# A nanobody against a cyanobacterial translation initiation factor

Let's begin with a phenylalanine. It sat on a helix of our target, a translation initiation factor from Cyanophyceae, offering its aromatic ring to a nanobody of 116 residues.

The target, possibly one domain of the full protein: MTKNRVVYREFGAPDEDDQTQNEVELPPHQQNVRIQVTRRGRGGKTVTEVTGFQTTTEVLAKLTKQLKNQCGAGGTAKEQAIEIQGDCSQKILQFLVGLGYKAKISGK

The starting nanobody: QVQLVESGGGLVQPRGSLRLSCAASGFTEPILRMSWYRQAPGKEREMVSTINTVIGYKNYSDSVKGRFTISRDNAKNTVYLHMNSLKPEDTAVYYCNAKTLDSSPWGQGTQVTVSS

Backbone model:
């Protein structure tokens, strides 16, 4: 039903209109976080990918900043994932488990 | 030298309230989580509540949900446990625990007794 369209500026709009709380946030121990070291592209650069988050963009940004500091490396947040330059898998595992995440290193 | 010092325990009547404090000092590496545990006579130590210092996530055991609240004062490096609607089954020694990358030290505990 779209007749609440006359609500000024707010547009009670679609089923997504509860926009203040649209982001997913699960408890850390309910997120199956995976840490994987990969080589990227033709240069063969090593990166550590951290996936499986189900949390807010704000939390991902905080985690990314902390992981970059812990690893002494560059990194970026993606949708529900974090990428850190180099092989930092063990330190990332310790840090995330210390925060209460259910984290594992995958692929071996 | 790292220290966790609990305080605020005591004797309280059922349905009463108490606030426990845990002051952390001497830590040279970041504290990742702070937690309250409790141990009643003849029982194993059990988790009561935790707070994540980075993302602020709080967790509670089912037995205390809705009655206890954990909070943290970053400026004083202190965590609190606000206990409301206390029951005789909450009688225990309450311990503070801090988790760092390499260690998980404990405080000495503070006694909470809920009389009938």
């Amino acid at each position: 039903m779209t007749k609440n369209r006359v609500v000024y500026r707010e547009f009670g709009a679609p089923d997504e209109d509860d926009q203040t709380q649209n982001e997913v946030e699960l408890p850390p121990h309910q997120q199956n976080v995976r840490i994987q070291v990969t080589r990227r592209g033709r240069g063969g650069k090593t990166v550590t990918e951290v996936t499986g988050f189900q949390t807010t963009t704000e939390v991902l940004a905080k985690l990314t900043k902390q992981l970059k500091n812990q690893c002494g490396a560059g990194g970026t947040a993606k949708e529900q994932a974090i990428e850190i330059q180099g092989d930092c898998s063990q330190k990332i595992l310790q840090f995330l488990v210390g925060l209460g995440y259910k984290a594992k290193i995958s692929g071996k | 030298q790292v220290q966790l010092v609990e305080s605020g325990g005591g004797l309280v009547q059922p349905r009463g309230s108490l606030r426990l404090s845990c002051a952390a000092s001497g830590f040279t590496e970041p504290i990742l989580r702070m937690s309250w545990y409790r141990q009643a006579p003849g029982k194993e130590r059990e988790m009561v509540s935790t707070i994540n210092t980075v993302i602020g996530y709080k967790n509670y055991s089912d037995s205390v949900k809705g009655r206890f609240t954990i909070s943290r004062d970053n400026a004083k490096n202190t965590v609190y446990l606000h206990m409301n609607s206390l029951k005789p089954e909450d009688t225990a020694v309450y311990y503070c625990n801090a988790k760092t990358l390499d260690s998980s030290p404990w405080g000495q505990g503070t006694q909470v007794t809920v009389s009938s």

Every structure here was computed, and every change in binding reflects how a prediction model scored the interface, with nothing measured. Numbering runs sequentially along each chain, without an antibody scheme.

That phenylalanine was the target's F95, with Q94, G98 and L99 on the same helix. The nanobody met this stretch with L32 and R33 from CDR1, N52 and V54 from CDR2, and K99 and L101 from CDR3. Its I55 and Y57, also in CDR2, reached neighboring surfaces. Each variant was built on the current lead, initially the starting design, and compared with it.

## R33Y

The first replacement, R33Y in CDR1, was predicted to impair binding severely. The arginine had hydrogen-bonded to the backbone of the target's G98 and rested against L99 and G100. With tyrosine, the nanobody could not be placed reliably. A broad, rigid ring may have fitted poorly so close to the target's backbone, and the starting design remained the lead.

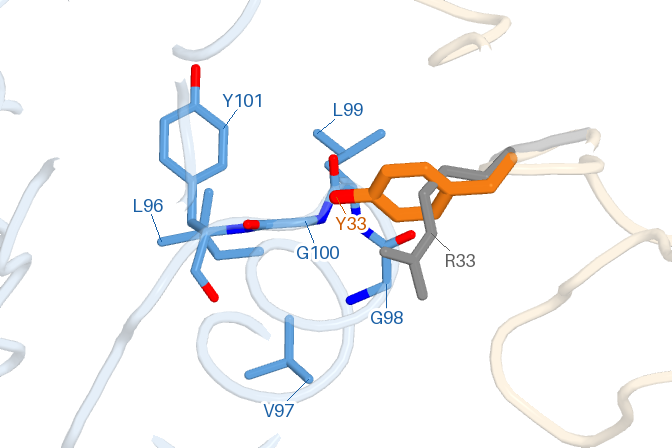
R33Y laid onto the earlier design's pose near target G98, L99 and G100, with the old side chain gray, the new one orange and target residues blue. Here and below, any dashes link polar atoms that lie close in one sampled model; the discussion ignores those that don't recur across predictions.

## Y57F and L101Q

Y57F with L101Q came out behind in the prediction. The binder's Y57 had lain against target P27 and P28, and its L101 against Q94 and F95. One replacement removed a hydroxyl, while the other put a polar amide beside an aromatic ring. The second seems the harsher change, but the pose was uncertain and either could have been responsible.

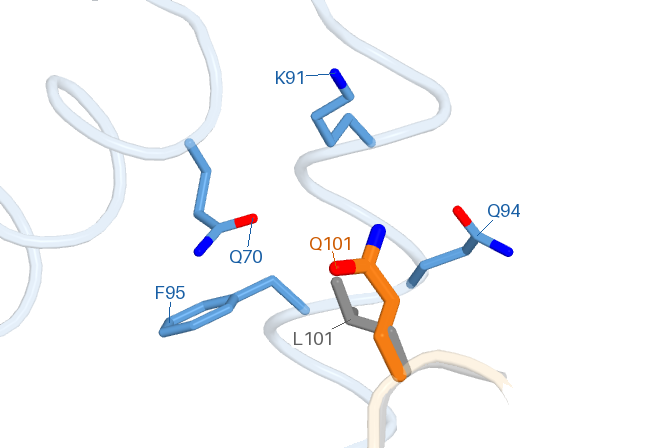
L101Q laid onto the earlier design's pose, beside target K91, Q94 and F95.

## N52I and K99M

Combining N52I in CDR2 with K99M in CDR3 gave a predicted loss. N52 had touched the target's L99 and hydrogen-bonded to its backbone, something an isoleucine side chain cannot do. The binder's K99 had leaned on target G98, and methionine removed its charge. No dependable pose emerged to show which mattered.

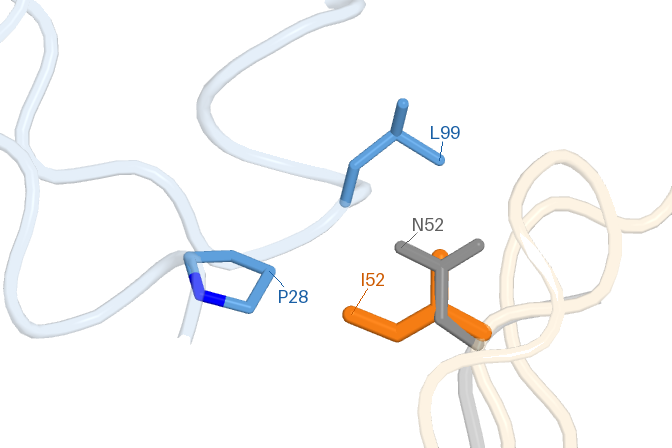
N52I, shown with target P28 and L99.

## Y57I and L101Y

The variant carrying Y57I and L101Y was far inferior by the score, and its placement was unresolved. Isoleucine took away the flat ring that had faced the target's P27 and P28, while tyrosine added bulk where leucine had met Q94 and F95. Lost surface at one end and crowding at the other were both plausible.

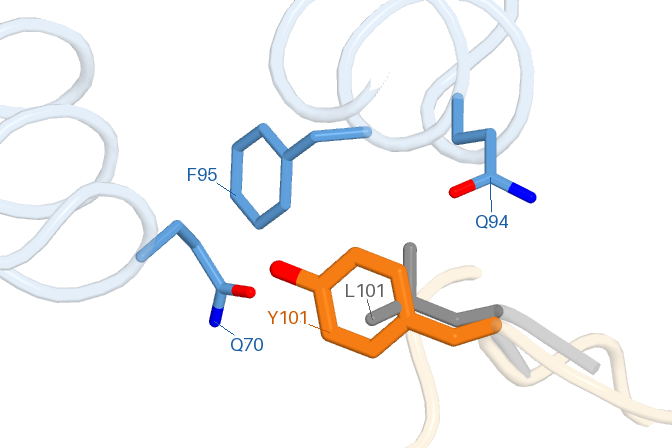
L101Y laid onto the earlier design's pose, next to target Q70, Q94 and F95.

## L32G

L32G, on its own, produced a large predicted loss. This CDR1 leucine had spanned the target's F95, G98 and L99, and without it the model found no convincing arrangement. Think of a glycine on a helix as a shallow hollow between larger neighbors. Leucine probably filled that hollow, whereas a binder glycine would leave it empty and loosen the loop.

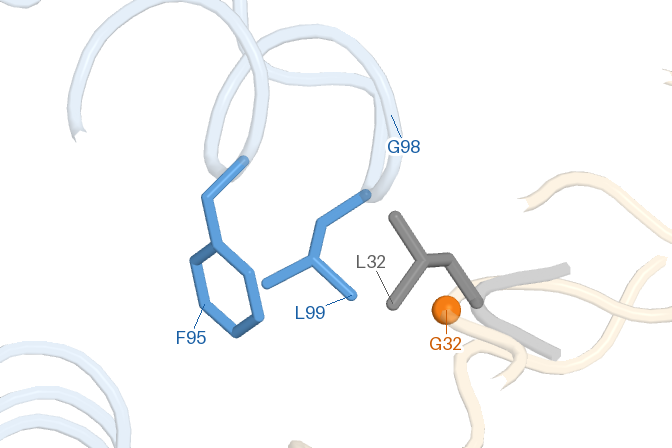
L32G, facing target F95, G98 and L99.

## Y57W and D102N

With Y57W and D102N, predicted binding was essentially unchanged, so the lead stayed. Tryptophan lay against target P27 and P28 just as tyrosine had, in keeping with the way aromatic faces stack on proline rings. In CDR3, D102 had only grazed the target's Q94, and asparagine made no lasting contact.

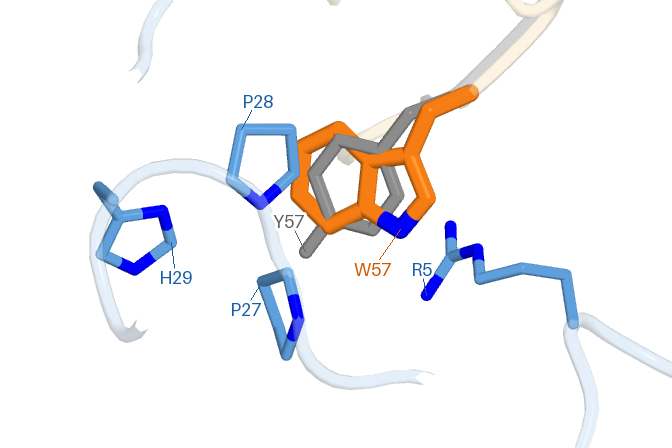
Y57W, alongside target P27, P28 and H29.

## L32R and R33P

L32R together with R33P fell far behind in the prediction, with no trustworthy pose. Arginine brought a charge to the nonpolar spot that leucine had occupied by target F95 and L99. Next door, proline gave up the contacts with G98, L99 and G100 and constrained the binder's backbone. Either could have disrupted CDR1.

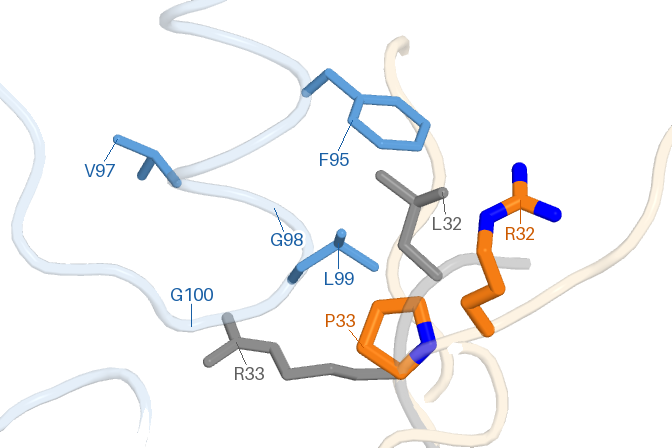
L32R and R33P laid onto the earlier design's pose, near target F95, G98, L99 and G100.

## N52D and L101Y

A steep predicted loss followed N52D with L101Y, and the binding geometry was left in doubt. Aspartate resembles asparagine in shape, but it cannot donate a hydrogen bond to a backbone carbonyl, a possible problem at the target's L99. Tyrosine again displaced the leucine beside Q94 and F95, making it a repeat suspect, though never tested alone.

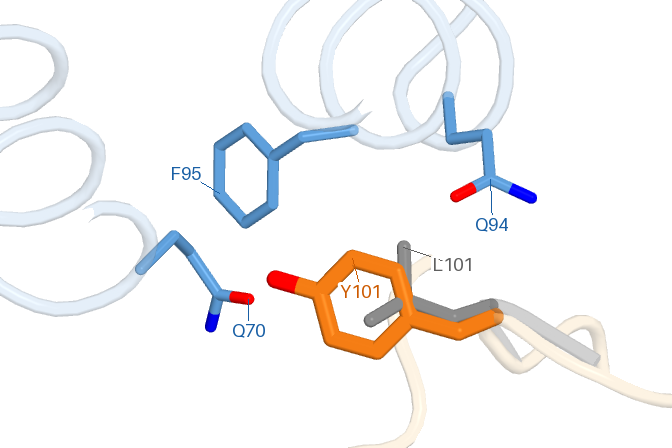
L101Y laid onto the earlier design's pose, with target Q70, Q94 and F95.

## K58T

K58T made no real difference to the score and was not kept. Neither lysine nor threonine at this CDR2 position held a steady contact with the target, which probably explains the indifference.

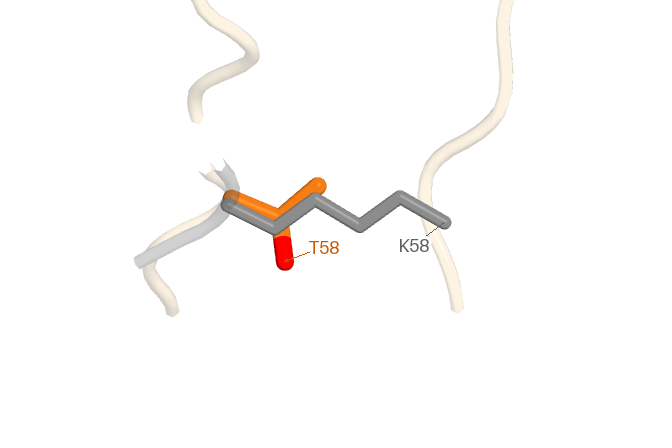
K58T, with no target residue close enough to be drawn.

## N52D and Y57P

Pairing N52D with Y57P was predicted to impair binding heavily, and the nanobody had no well-defined placement. Aspartate again put a negative charge where asparagine had bonded to the backbone of target L99. Proline removed the ring facing P27 and P28 and may also have bent CDR2. Their effects could not be separated.

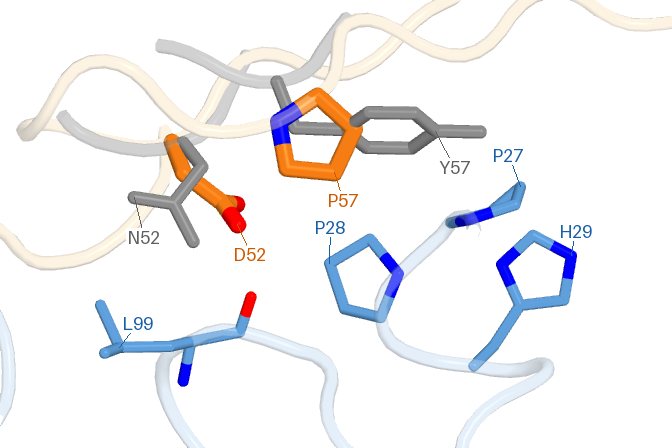
N52D and Y57P laid onto the earlier design's pose, near target P27, P28 and L99.

## P30I

P30I in CDR1 brought a large predicted gain and became the current lead. Proline had made no consistent contact, while isoleucine brushed the target's Q66, Q70 and F95. Notice what happened elsewhere: the binder's V54 now touched target Q66, and its D102 hydrogen-bonded to Q94. The isoleucine's light contacts seem too modest to explain so much, so releasing the proline's constraint may have let the loops seat better.

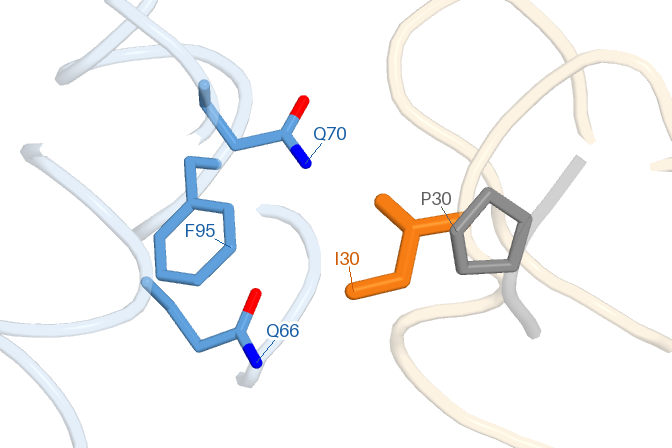
P30I, near target Q66, Q70 and F95.

## M34L and L101M

Added to that lead, M34L and L101M came out ahead in the prediction, and both were carried forward. Binder position 34 in CDR1 stayed clear of the target with either side chain. L101 had touched target Q94 and F95, with a backbone hydrogen bond to Q94. Methionine lacked that bond but kept both neighbors and reached K91, while the binder's V54 gained target K62 and F95. A longer, flexible side chain plausibly suited this helix, although M34L may have helped from within.

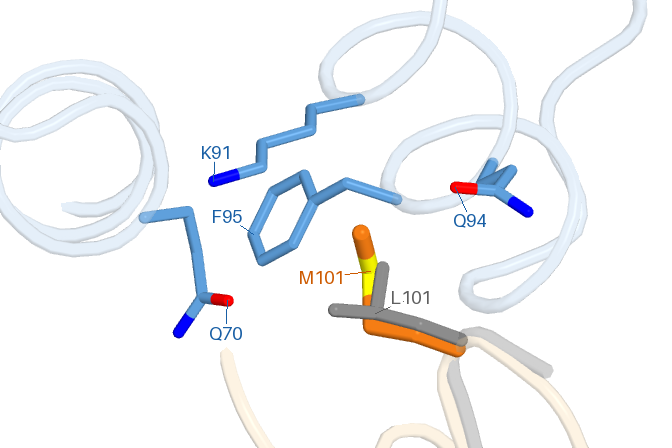
L101M, against target K91, Q94 and F95.

## L32W and N52Y

L32W plus N52Y proved far inferior by the score, leaving the pose undetermined. Leucine had fitted against target F95, G98 and L99, and asparagine had bonded to the backbone of that same L99. Two large rings converging there may simply have lacked room.

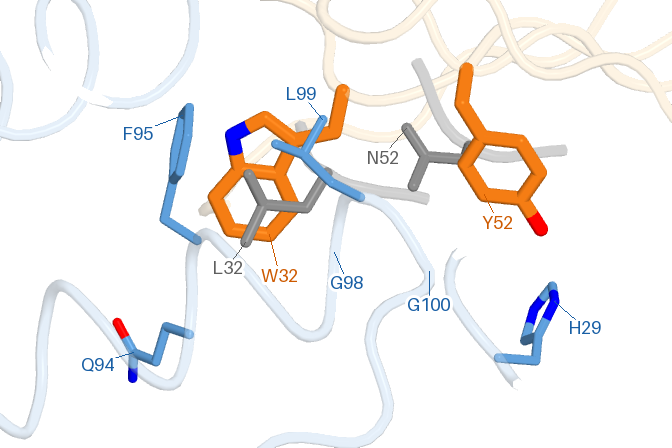
L32W and N52Y, around target F95, G98 and L99.

## I55Y and M101I

The replacements I55Y and M101I gave a major predicted loss. Tyrosine kept isoleucine's contacts with target V59, L63 and Y101, added K62, and hydrogen-bonded to the target's Y101. The binder's I101, however, touched only Q94, giving up methionine's reach to K91 and F95. Although I30 settled against target F95, V54 lost target K62 and D102 lost its bond to Q94. The shorter, branched side chain in CDR3 may have been costly, but the tyrosine could also have shifted the fit.

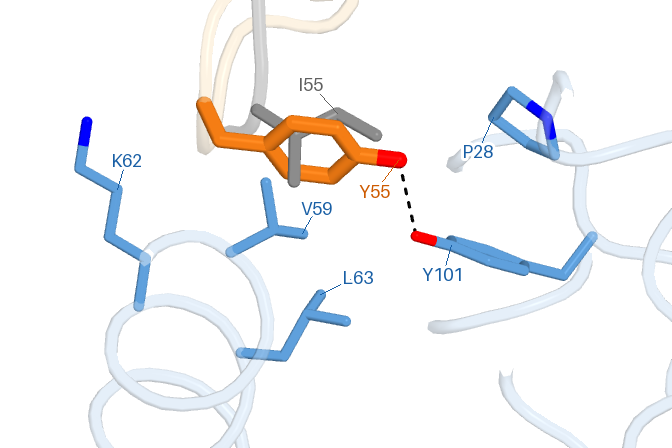
I55Y, among target V59, K62, L63 and Y101.

## K58T

Tried on the current lead, K58T again left the prediction about level and was set aside. As before, neither side chain engaged the target persistently.

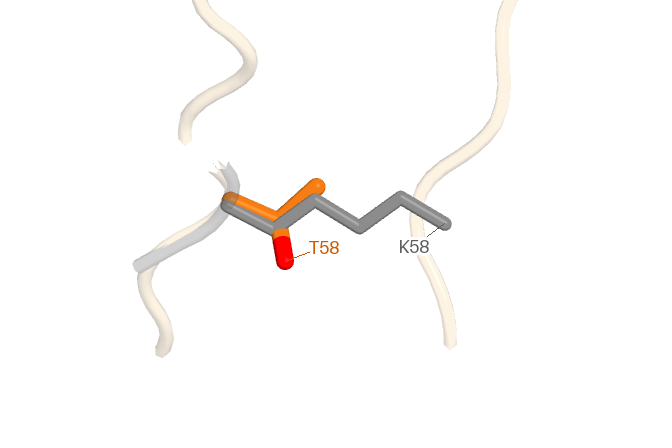
K58T, which has no target residue within drawing range.

## I55L

I55L alone was predicted to impair binding, so the lead stood. Leucine retained the target's V59, L63 and Y101 and added K62, and the binder's Y57 gained a hydrogen bond to target E25. Against that, V54 lost target K62 and Q66, and D102 lost its bond to Q94. Moving a single branch point apparently changed the seating, and in this setting the losses may have outweighed the gains.

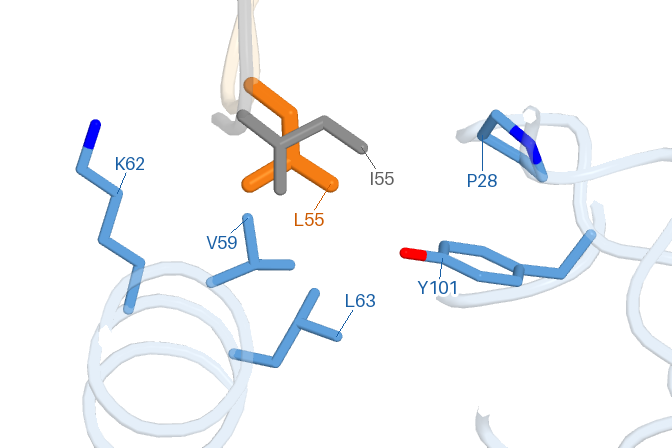
I55L, with target V59, K62, L63 and Y101.

## R33I and I55L

R33I with I55L was predicted to improve binding and took over as the lead. Leucine again met target V59, K62, L63 and Y101, and Y57 both touched and hydrogen-bonded to target E25. Arginine had bonded to the backbone of target G98 and touched G98 and L99, whereas isoleucine only skimmed G98. The binder's N52 also let go of target L99, hydrogen bond included, and V54 lost target K62.

Because I55L alone had fallen behind the same lead, R33I made the difference, at least alongside that leucine. The contacts do not readily explain why. Perhaps a compact, neutral side chain spared the cost of confining a charged arginine.

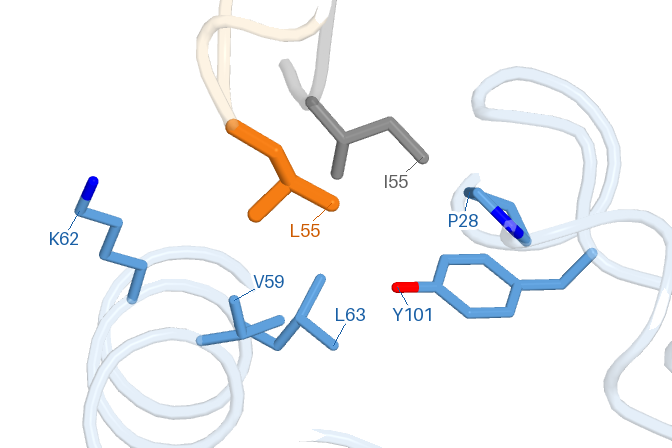
I55L, shown with target P28, V59, K62, L63 and Y101.

## The final design

That variant was the best overall, far ahead of the start in the prediction and with a confidently modelled interface. It carried P30I, R33I, M34L, I55L and L101M.

Its sequence: QVQLVESGGGLVQPRGSLRLSCAASGFTEIILILSWYRQAPGKEREMVSTINTVLGYKNYSDSVKGRFTISRDNAKNTVYLHMNSLKPEDTAVYYCNAKTMDSSPWGQGTQVTVSS

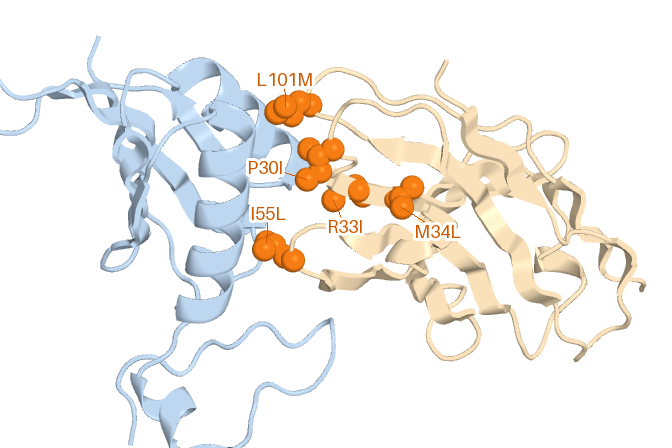
The whole final complex, with the target pale blue, the binder pale orange and side chains that differ from the start as orange spheres.

## What the predictions favored

So what did this target want? The predictions favored medium-sized nonpolar side chains along its F95 helix. The binder's L32 covered target F95, G98 and L99, with V54 beside it, K99 leaning on target G98, and a flexible M101 spanning K91, Q94 and F95. Nearby, the binder's L55 met target V59, K62, L63 and Y101, though it was favored only in company with I33. Position 57 suited an aromatic ring against target P28, with tyrosine also bonding to E25. At the edge, isoleucine in place of proline at binder position 30 gave a large predicted gain, while position 58 mattered little.

The clearest things to avoid were glycine at binder position 32 and tyrosine at 33. With less certainty, since they came in pairs, the predictions also disfavored charge or bulk at 32, proline at 33 or 57, replacing the asparagine at 52, and glutamine, tyrosine or isoleucine at 101. Overall, they appeared to favor a close nonpolar fit over additional hydrogen bonds.